User: Which surface does this nanobody cover on its target, a bacterial STAS domain-containing protein?

Target: MSGPGATRTRPLPATRGDDVDNRTVRTREAGEGTSVVYITGYLNSLLGEEVAQVVHEVLDTGRPRVVLNFEGTRLINSIGISFIIGIVERMTERDGTLAFCSLNRINQELFRLTGVSRHIRAFDSEEEALAFFARSS

Starting nanobody: EVQLVESGGGLVQAGGSLRLSCAASGFIFDLNIMGWYRQAPGKQRVVVASIDFLNITDYANSVKGRFTISRDNAKNTVYLQMNSLKPEDTAVYYCARLSYTGRGRQFSWGQGTQVTVSS

Expert: It covers a mostly helical surface, where the target's hydrophobic Ile79, Ile81, Phe83, Ile85, Leu113 and Val116 lie alongside its polar Glu89, Arg118 and His119. Numbering is sequential along each chain, with no antibody scheme. All structures and outcomes here come from computational prediction, not laboratory measurement. Each round makes substitutions in the best binder so far, the reference, and is compared with it.

User: What happens with phenylalanine 53 to tyrosine and glycine 104 to arginine?

Expert: Phe53, in the binder's CDR2 loop, rests against target Ile81, Ile85 and Thr114, while Gly104 in CDR3 grazes target Glu49. The pair ranks worse, and no reliable pose emerges. The added hydroxyl may suit that largely nonpolar patch poorly, but either substitution could be responsible.

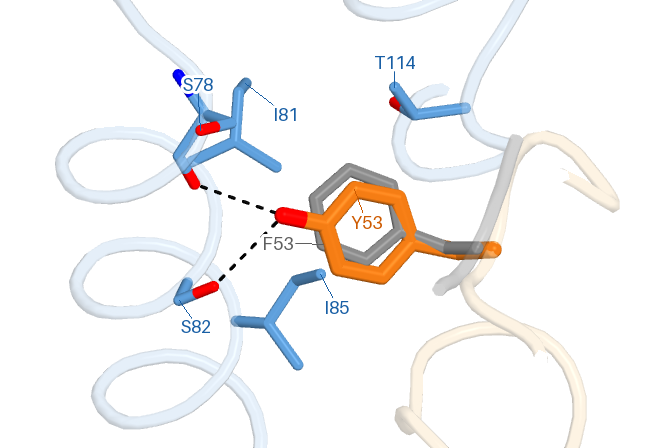
Phenylalanine 53 to tyrosine, with the old side chain gray, the new one orange, and target residues including Ile81, Ile85 and Thr114 blue. The close-ups each come from a single predicted structure, whose polar contacts are dashed; the text goes by what most predictions agree on, which may be fewer bonds.

User: And phenylalanine 27 to tyrosine with tyrosine 100 to glycine?

Expert: Phe27 in CDR1 just brushes target Glu89, and Tyr100 in CDR3 lies against target Ile79, Ser82 and Phe83. This is predicted to impair binding. The pose is uncertain, but glycine removes a ring and loosens the loop, a plausible cause.

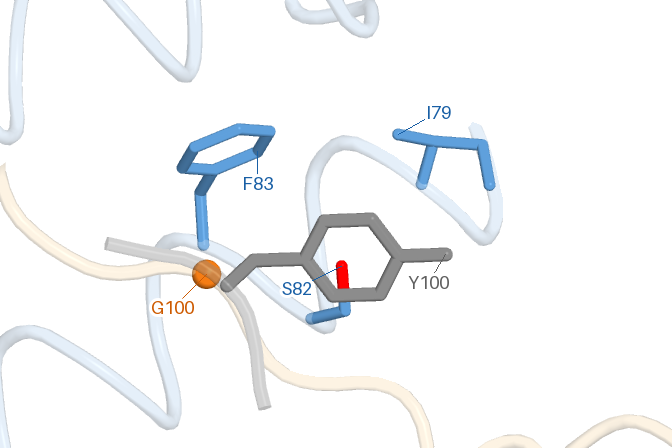
Tyrosine 100 to glycine, beside target Ile79, Ser82 and Phe83.

User: What about tyrosine 100 to glycine with glycine 104 to aspartate?

Expert: These replace the same ring and the glycine skimming target Glu49. The variant ranks far worse, with no dependable pose. Repulsion between aspartate and that glutamate might compound the loss of the ring.

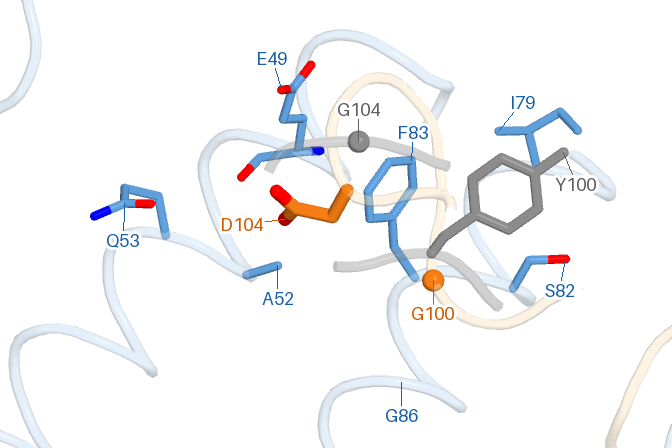
Tyrosine 100 to glycine and glycine 104 to aspartate, laid onto the earlier pose near target Glu49, Ile79 and Phe83.

User: Leucine 31 to arginine alone?

Expert: Leu31 in CDR1 nestles among target Ile85, Gly115, Val116 and His119. Arginine is predicted to diminish binding greatly. Its contacts cannot be assigned, but a long, charged side chain probably fits this mostly hydrophobic niche badly.

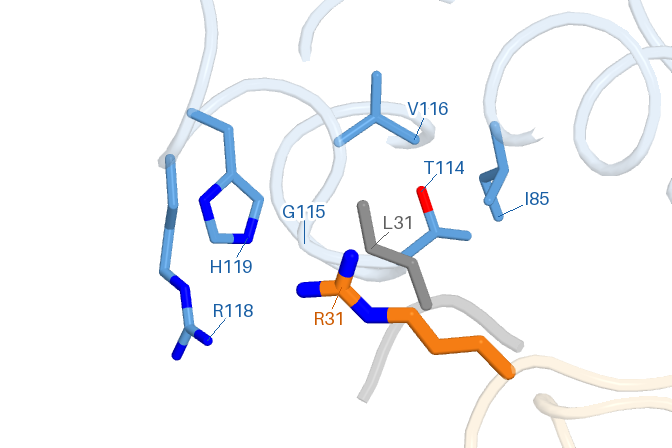
Leucine 31 to arginine, among target Ile85, Val116, Arg118 and His119.

User: How about phenylalanine 53 to asparagine?

Expert: The ring covers target Ile81, Ile85 and Thr114, and replacing it ranks worse. No clear pose results; a small amide likely cannot supply the same nonpolar surface.

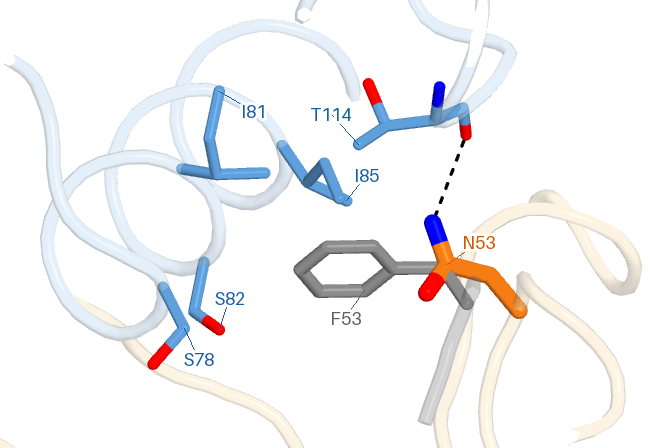
Phenylalanine 53 to asparagine, facing target Ile81, Ile85 and Thr114.

User: Aspartate 30 to glutamate with aspartate 58 to glutamate?

Expert: Asp30 in CDR1 forms a salt bridge with target Arg118 and a hydrogen bond to target His119. Asp58 in CDR2 has no lasting target contact. The pair is predicted to improve binding and becomes the reference. Glu30 keeps both interactions, and the backbone of binder Gly102 gains a hydrogen bond to target Gln53. The longer acid may reach its partners more comfortably, though neither substitution is tested alone.

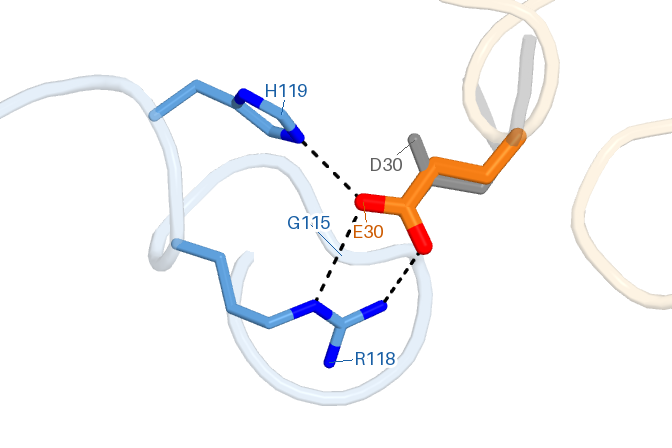
Aspartate 30 to glutamate, next to target Arg118 and His119.

User: What of arginine 97 to tyrosine and tyrosine 100 to glutamate?

Expert: Arg97 in CDR3 makes a salt bridge with target Glu89, and Tyr100 covers target Ile79, Ser82 and Phe83. This round ranks far worse and yields no trustworthy pose. Losing a charge pair and setting an acid against hydrophobic residues could both contribute.

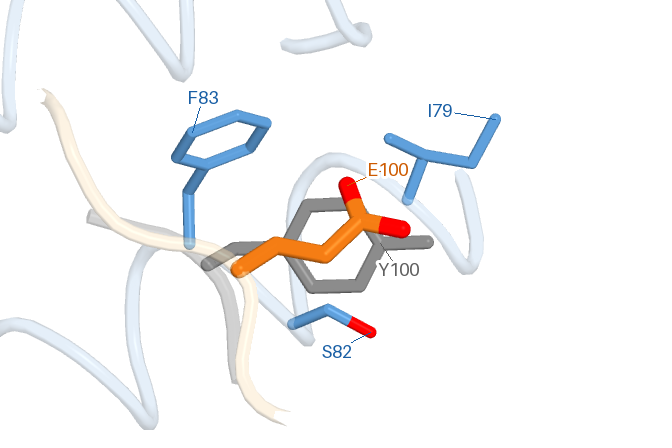
Tyrosine 100 to glutamate, beside target Ile79, Ser82 and Phe83.

User: Phenylalanine 53 to tryptophan with tyrosine 100 to asparagine?

Expert: The first ring meets the target around Ile81 and Ile85, the second around Ile79 and Phe83. Changing both is predicted to impair binding severely, leaving the pose unresolved. Tryptophan may be too bulky, or asparagine too small and polar.

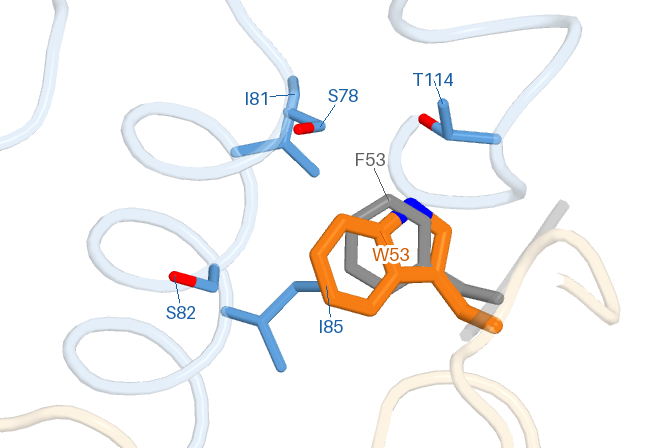
Phenylalanine 53 to tryptophan, facing target Ile81, Ile85 and Thr114.

User: And isoleucine 28 to lysine with asparagine 32 to aspartate?

Expert: Both CDR1 residues hydrogen-bond to target Glu89, Ile28 through its backbone. Ile28 also leans on that glutamate and target His119. The pair ranks far worse, without a reliable pose. Aspartate probably turns a hydrogen-bond donor into a repelling charge, while lysine may pack less well than isoleucine.

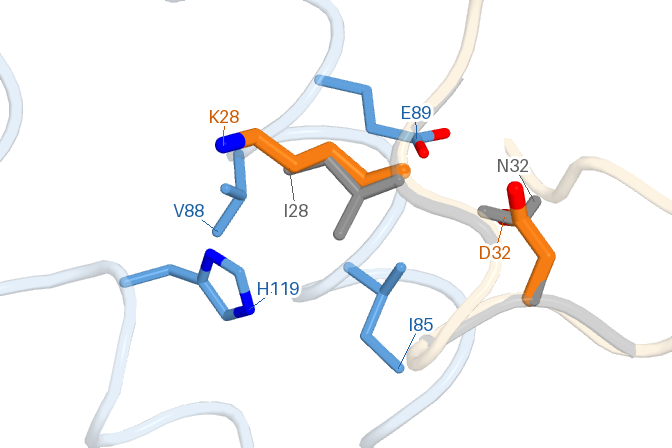
Isoleucine 28 to lysine and asparagine 32 to aspartate, laid onto the earlier pose near target Glu89 and His119.

User: Glycine 102 to alanine?

Expert: Gly102 in CDR3 has a backbone hydrogen bond to target Gln53. Alanine is predicted to boost binding and joins the reference. It keeps the bond and adds contact with target Gln53 and His56, so the methyl likely fills a small gap and may also steady the loop.

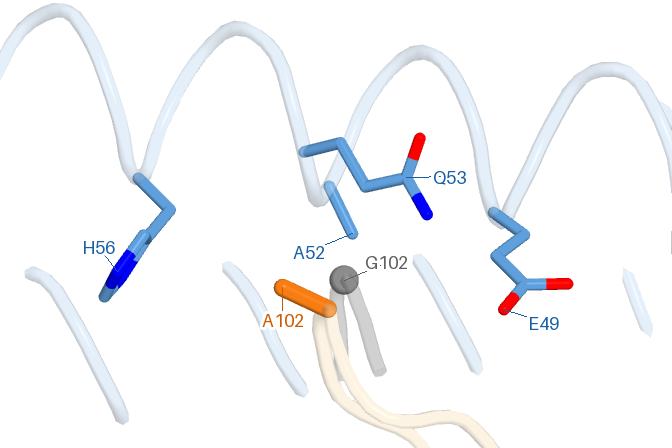
Glycine 102 to alanine, near target Gln53 and His56.

User: What about leucine 31 to proline and tyrosine 100 to phenylalanine?

Expert: Leu31 touches target Ile85, Gly115, Val116 and His119, and Tyr100 touches target Ile79, Ser82 and Phe83. The variant ranks far worse. Phe100 keeps those partners, but Pro31 now meets target Ile81, Ile85 and Thr114. Binder Ile28 and Phe53 gain contact with target Ile85 and Leu110, respectively, yet binder Ile28, Glu30 and Asn32 lose their hydrogen bonds to the target. That suggests proline distorts CDR1, although the missing hydroxyl could matter too.

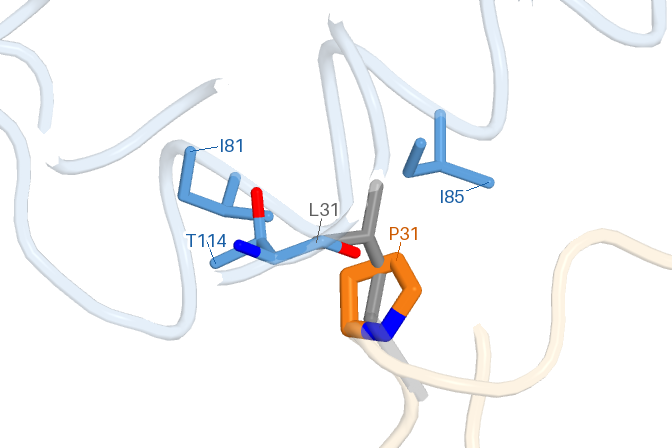
Leucine 31 to proline, with the old binder laid onto the new pose by target Ile81, Ile85 and Thr114.

User: Aspartate 52 to asparagine with threonine 101 to aspartate?

Expert: Asp52 in CDR2 has no consistent target contact, and Thr101 in CDR3 only grazes target Ala52 and Phe83. The pair ranks better, and both substitutions enter the reference. The contacts are essentially unchanged and do not explain the gain.

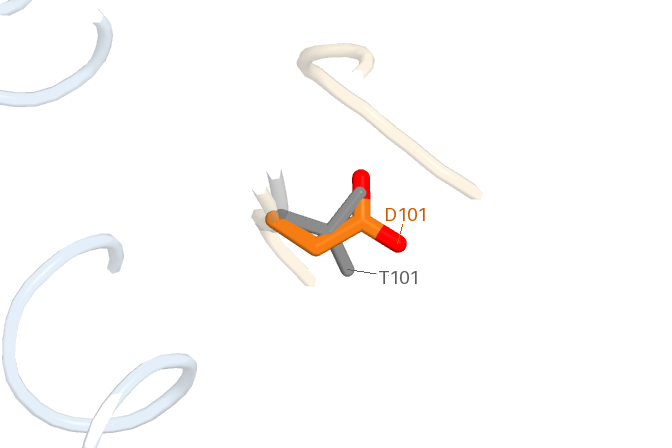
Threonine 101 to aspartate, with no target residue close enough to draw.

User: Threonine 57 to isoleucine?

Expert: Thr57 in CDR2 makes no stable contact with the target. The variant ranks about the same, so the reference keeps threonine. Isoleucine finds no partner either, which probably accounts for the tolerance.

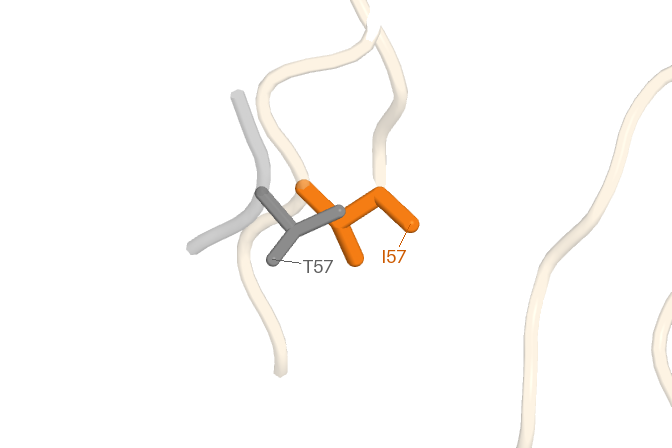
Threonine 57 to isoleucine, with no target residue near enough to show.

User: And alanine 102 to glycine?

Expert: Ala102 sits against target Gln53 and His56, with a backbone hydrogen bond to the former. The reversal is predicted to diminish binding sharply. The bond survives but the packing disappears, which supports a role for the methyl group itself.

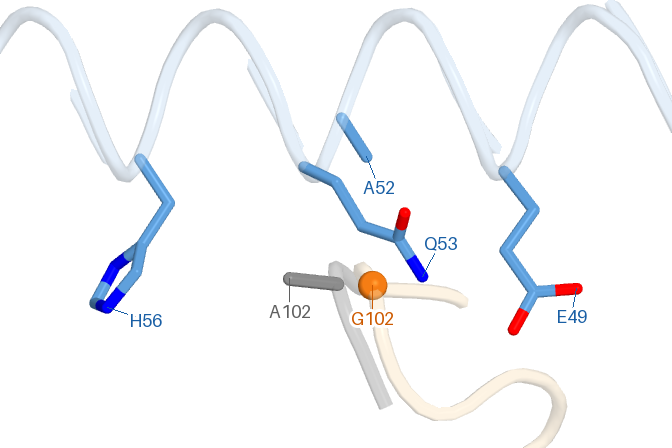
Alanine 102 to glycine, near target Gln53 and His56.

User: Asparagine 32 to histidine with aspartate 101 to serine?

Expert: Asn32 hydrogen-bonds to target Glu89, while Asp101 brushes target Ala52 and Phe83. This round ranks worse. His32 keeps the bond and also presses against the glutamate, but binder Ala102 loses its backbone bond to target Gln53. That loss may explain the decline, and either substitution could cause it.

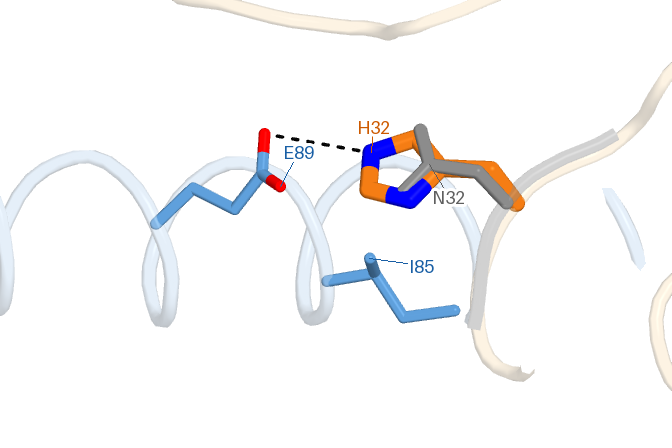
Asparagine 32 to histidine, beside target Ile85 and Glu89.

User: How does leucine 31 to threonine fare?

Expert: Leucine spans target Ile85, Gly115, Val116 and His119. Threonine is predicted to impair binding greatly. It still reaches target Ile85 and Gly115 but loses Val116 and His119, so it seems too short and polar to fill the niche.

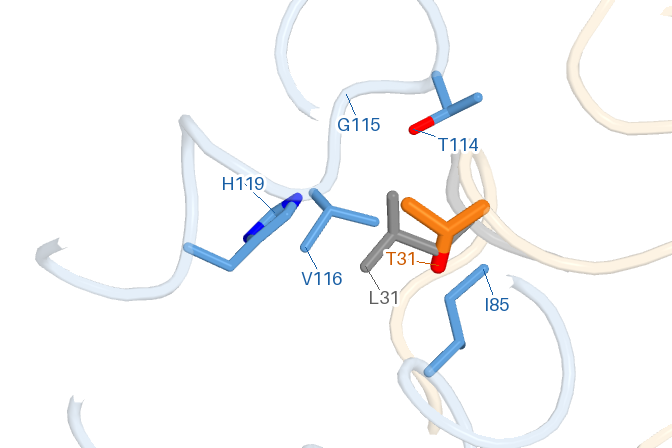
Leucine 31 to threonine, among target Ile85, Gly115, Val116 and His119.

User: Leucine 31 to phenylalanine with tyrosine 100 to asparagine?

Expert: Leu31 fills that same niche, and Tyr100 lies on target Ile79, Ser82 and Phe83. The combination ranks far worse, with no credible pose. Phenylalanine may crowd the niche and asparagine gives up a ring, but their effects cannot be separated.

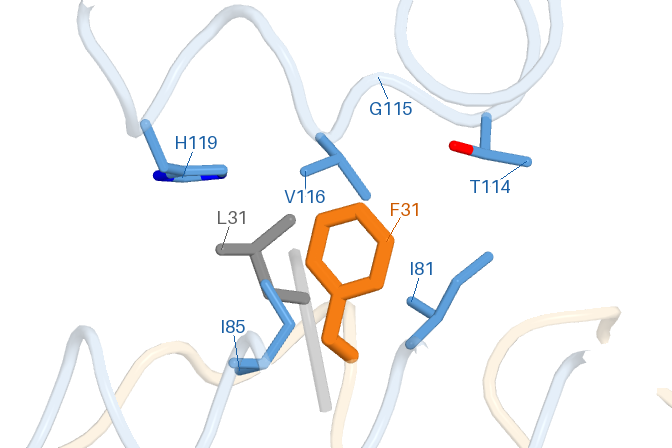
Leucine 31 to phenylalanine, among target Ile85, Val116 and His119.

User: And phenylalanine 27 to asparagine with aspartate 101 to tryptophan?

Expert: Phe27 lightly touches target Glu89, and Asp101 skims target Ala52 and Phe83. The pair is predicted to diminish binding substantially. The binder shifts, and neither new residue holds a target contact. Its Ile28 and Asn32 lose their hydrogen bonds to target Glu89, and its Leu54 leaves target Leu113. The substituted positions may help shape the loops despite touching little themselves.

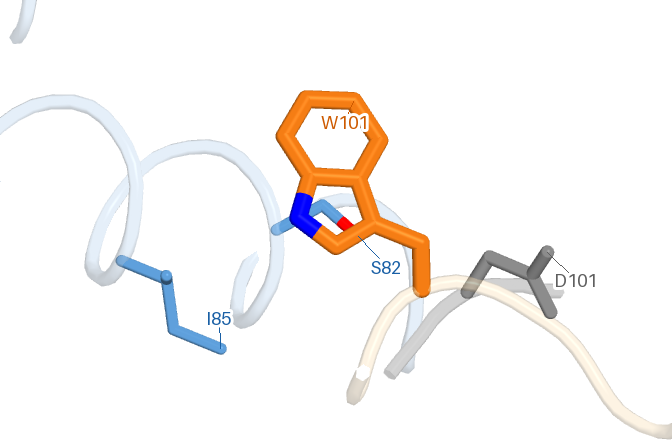
Aspartate 101 to tryptophan, with the old binder laid onto the new pose by target Ser82 and Ile85.

User: Which design is best overall?

Expert: It is the reference carrying aspartate 30 to glutamate, aspartate 52 to asparagine, aspartate 58 to glutamate, threonine 101 to aspartate and glycine 102 to alanine. It ranks far better than the start, with a confidently predicted interface.

Final nanobody: EVQLVESGGGLVQAGGSLRLSCAASGFIFELNIMGWYRQAPGKQRVVVASINFLNITEYANSVKGRFTISRDNAKNTVYLQMNSLKPEDTAVYYCARLSYDARGRQFSWGQGTQVTVSS

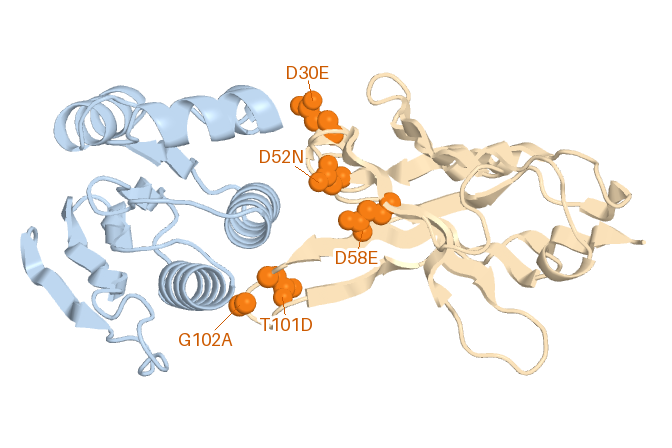
The whole final complex, with the target pale blue, the binder pale orange and side chains that differ from the start as orange spheres.

User: What does this target want from a binder?

Expert: The predictions favor closely fitted hydrophobic side chains: Leu31 between target Ile85 and Val116, Phe53 on target Ile81 and Ile85, and the small Ala102 against target Gln53 and His56. Single substitutions support each. Tyr100 on target Ile79 and Phe83 also appears important, though it only ever changes alongside another residue. Leu54 covers target Leu113 and Thr114 but is never varied.

Around these, the favored designs meet target Glu89 with a positive Arg97 and hydrogen bonds from Asn32 and the Ile28 backbone, and offer an acid at position 30 to target Arg118 and His119. Binder Glu30 with Glu58, and Asn52 with Asp101, are supported only as pairs.

The predictions argue against arginine or threonine at binder position 31, asparagine at 53 and glycine at 102. Less directly, they discourage proline at 31, losing the ring at 100, and placing an acid opposite target Glu89.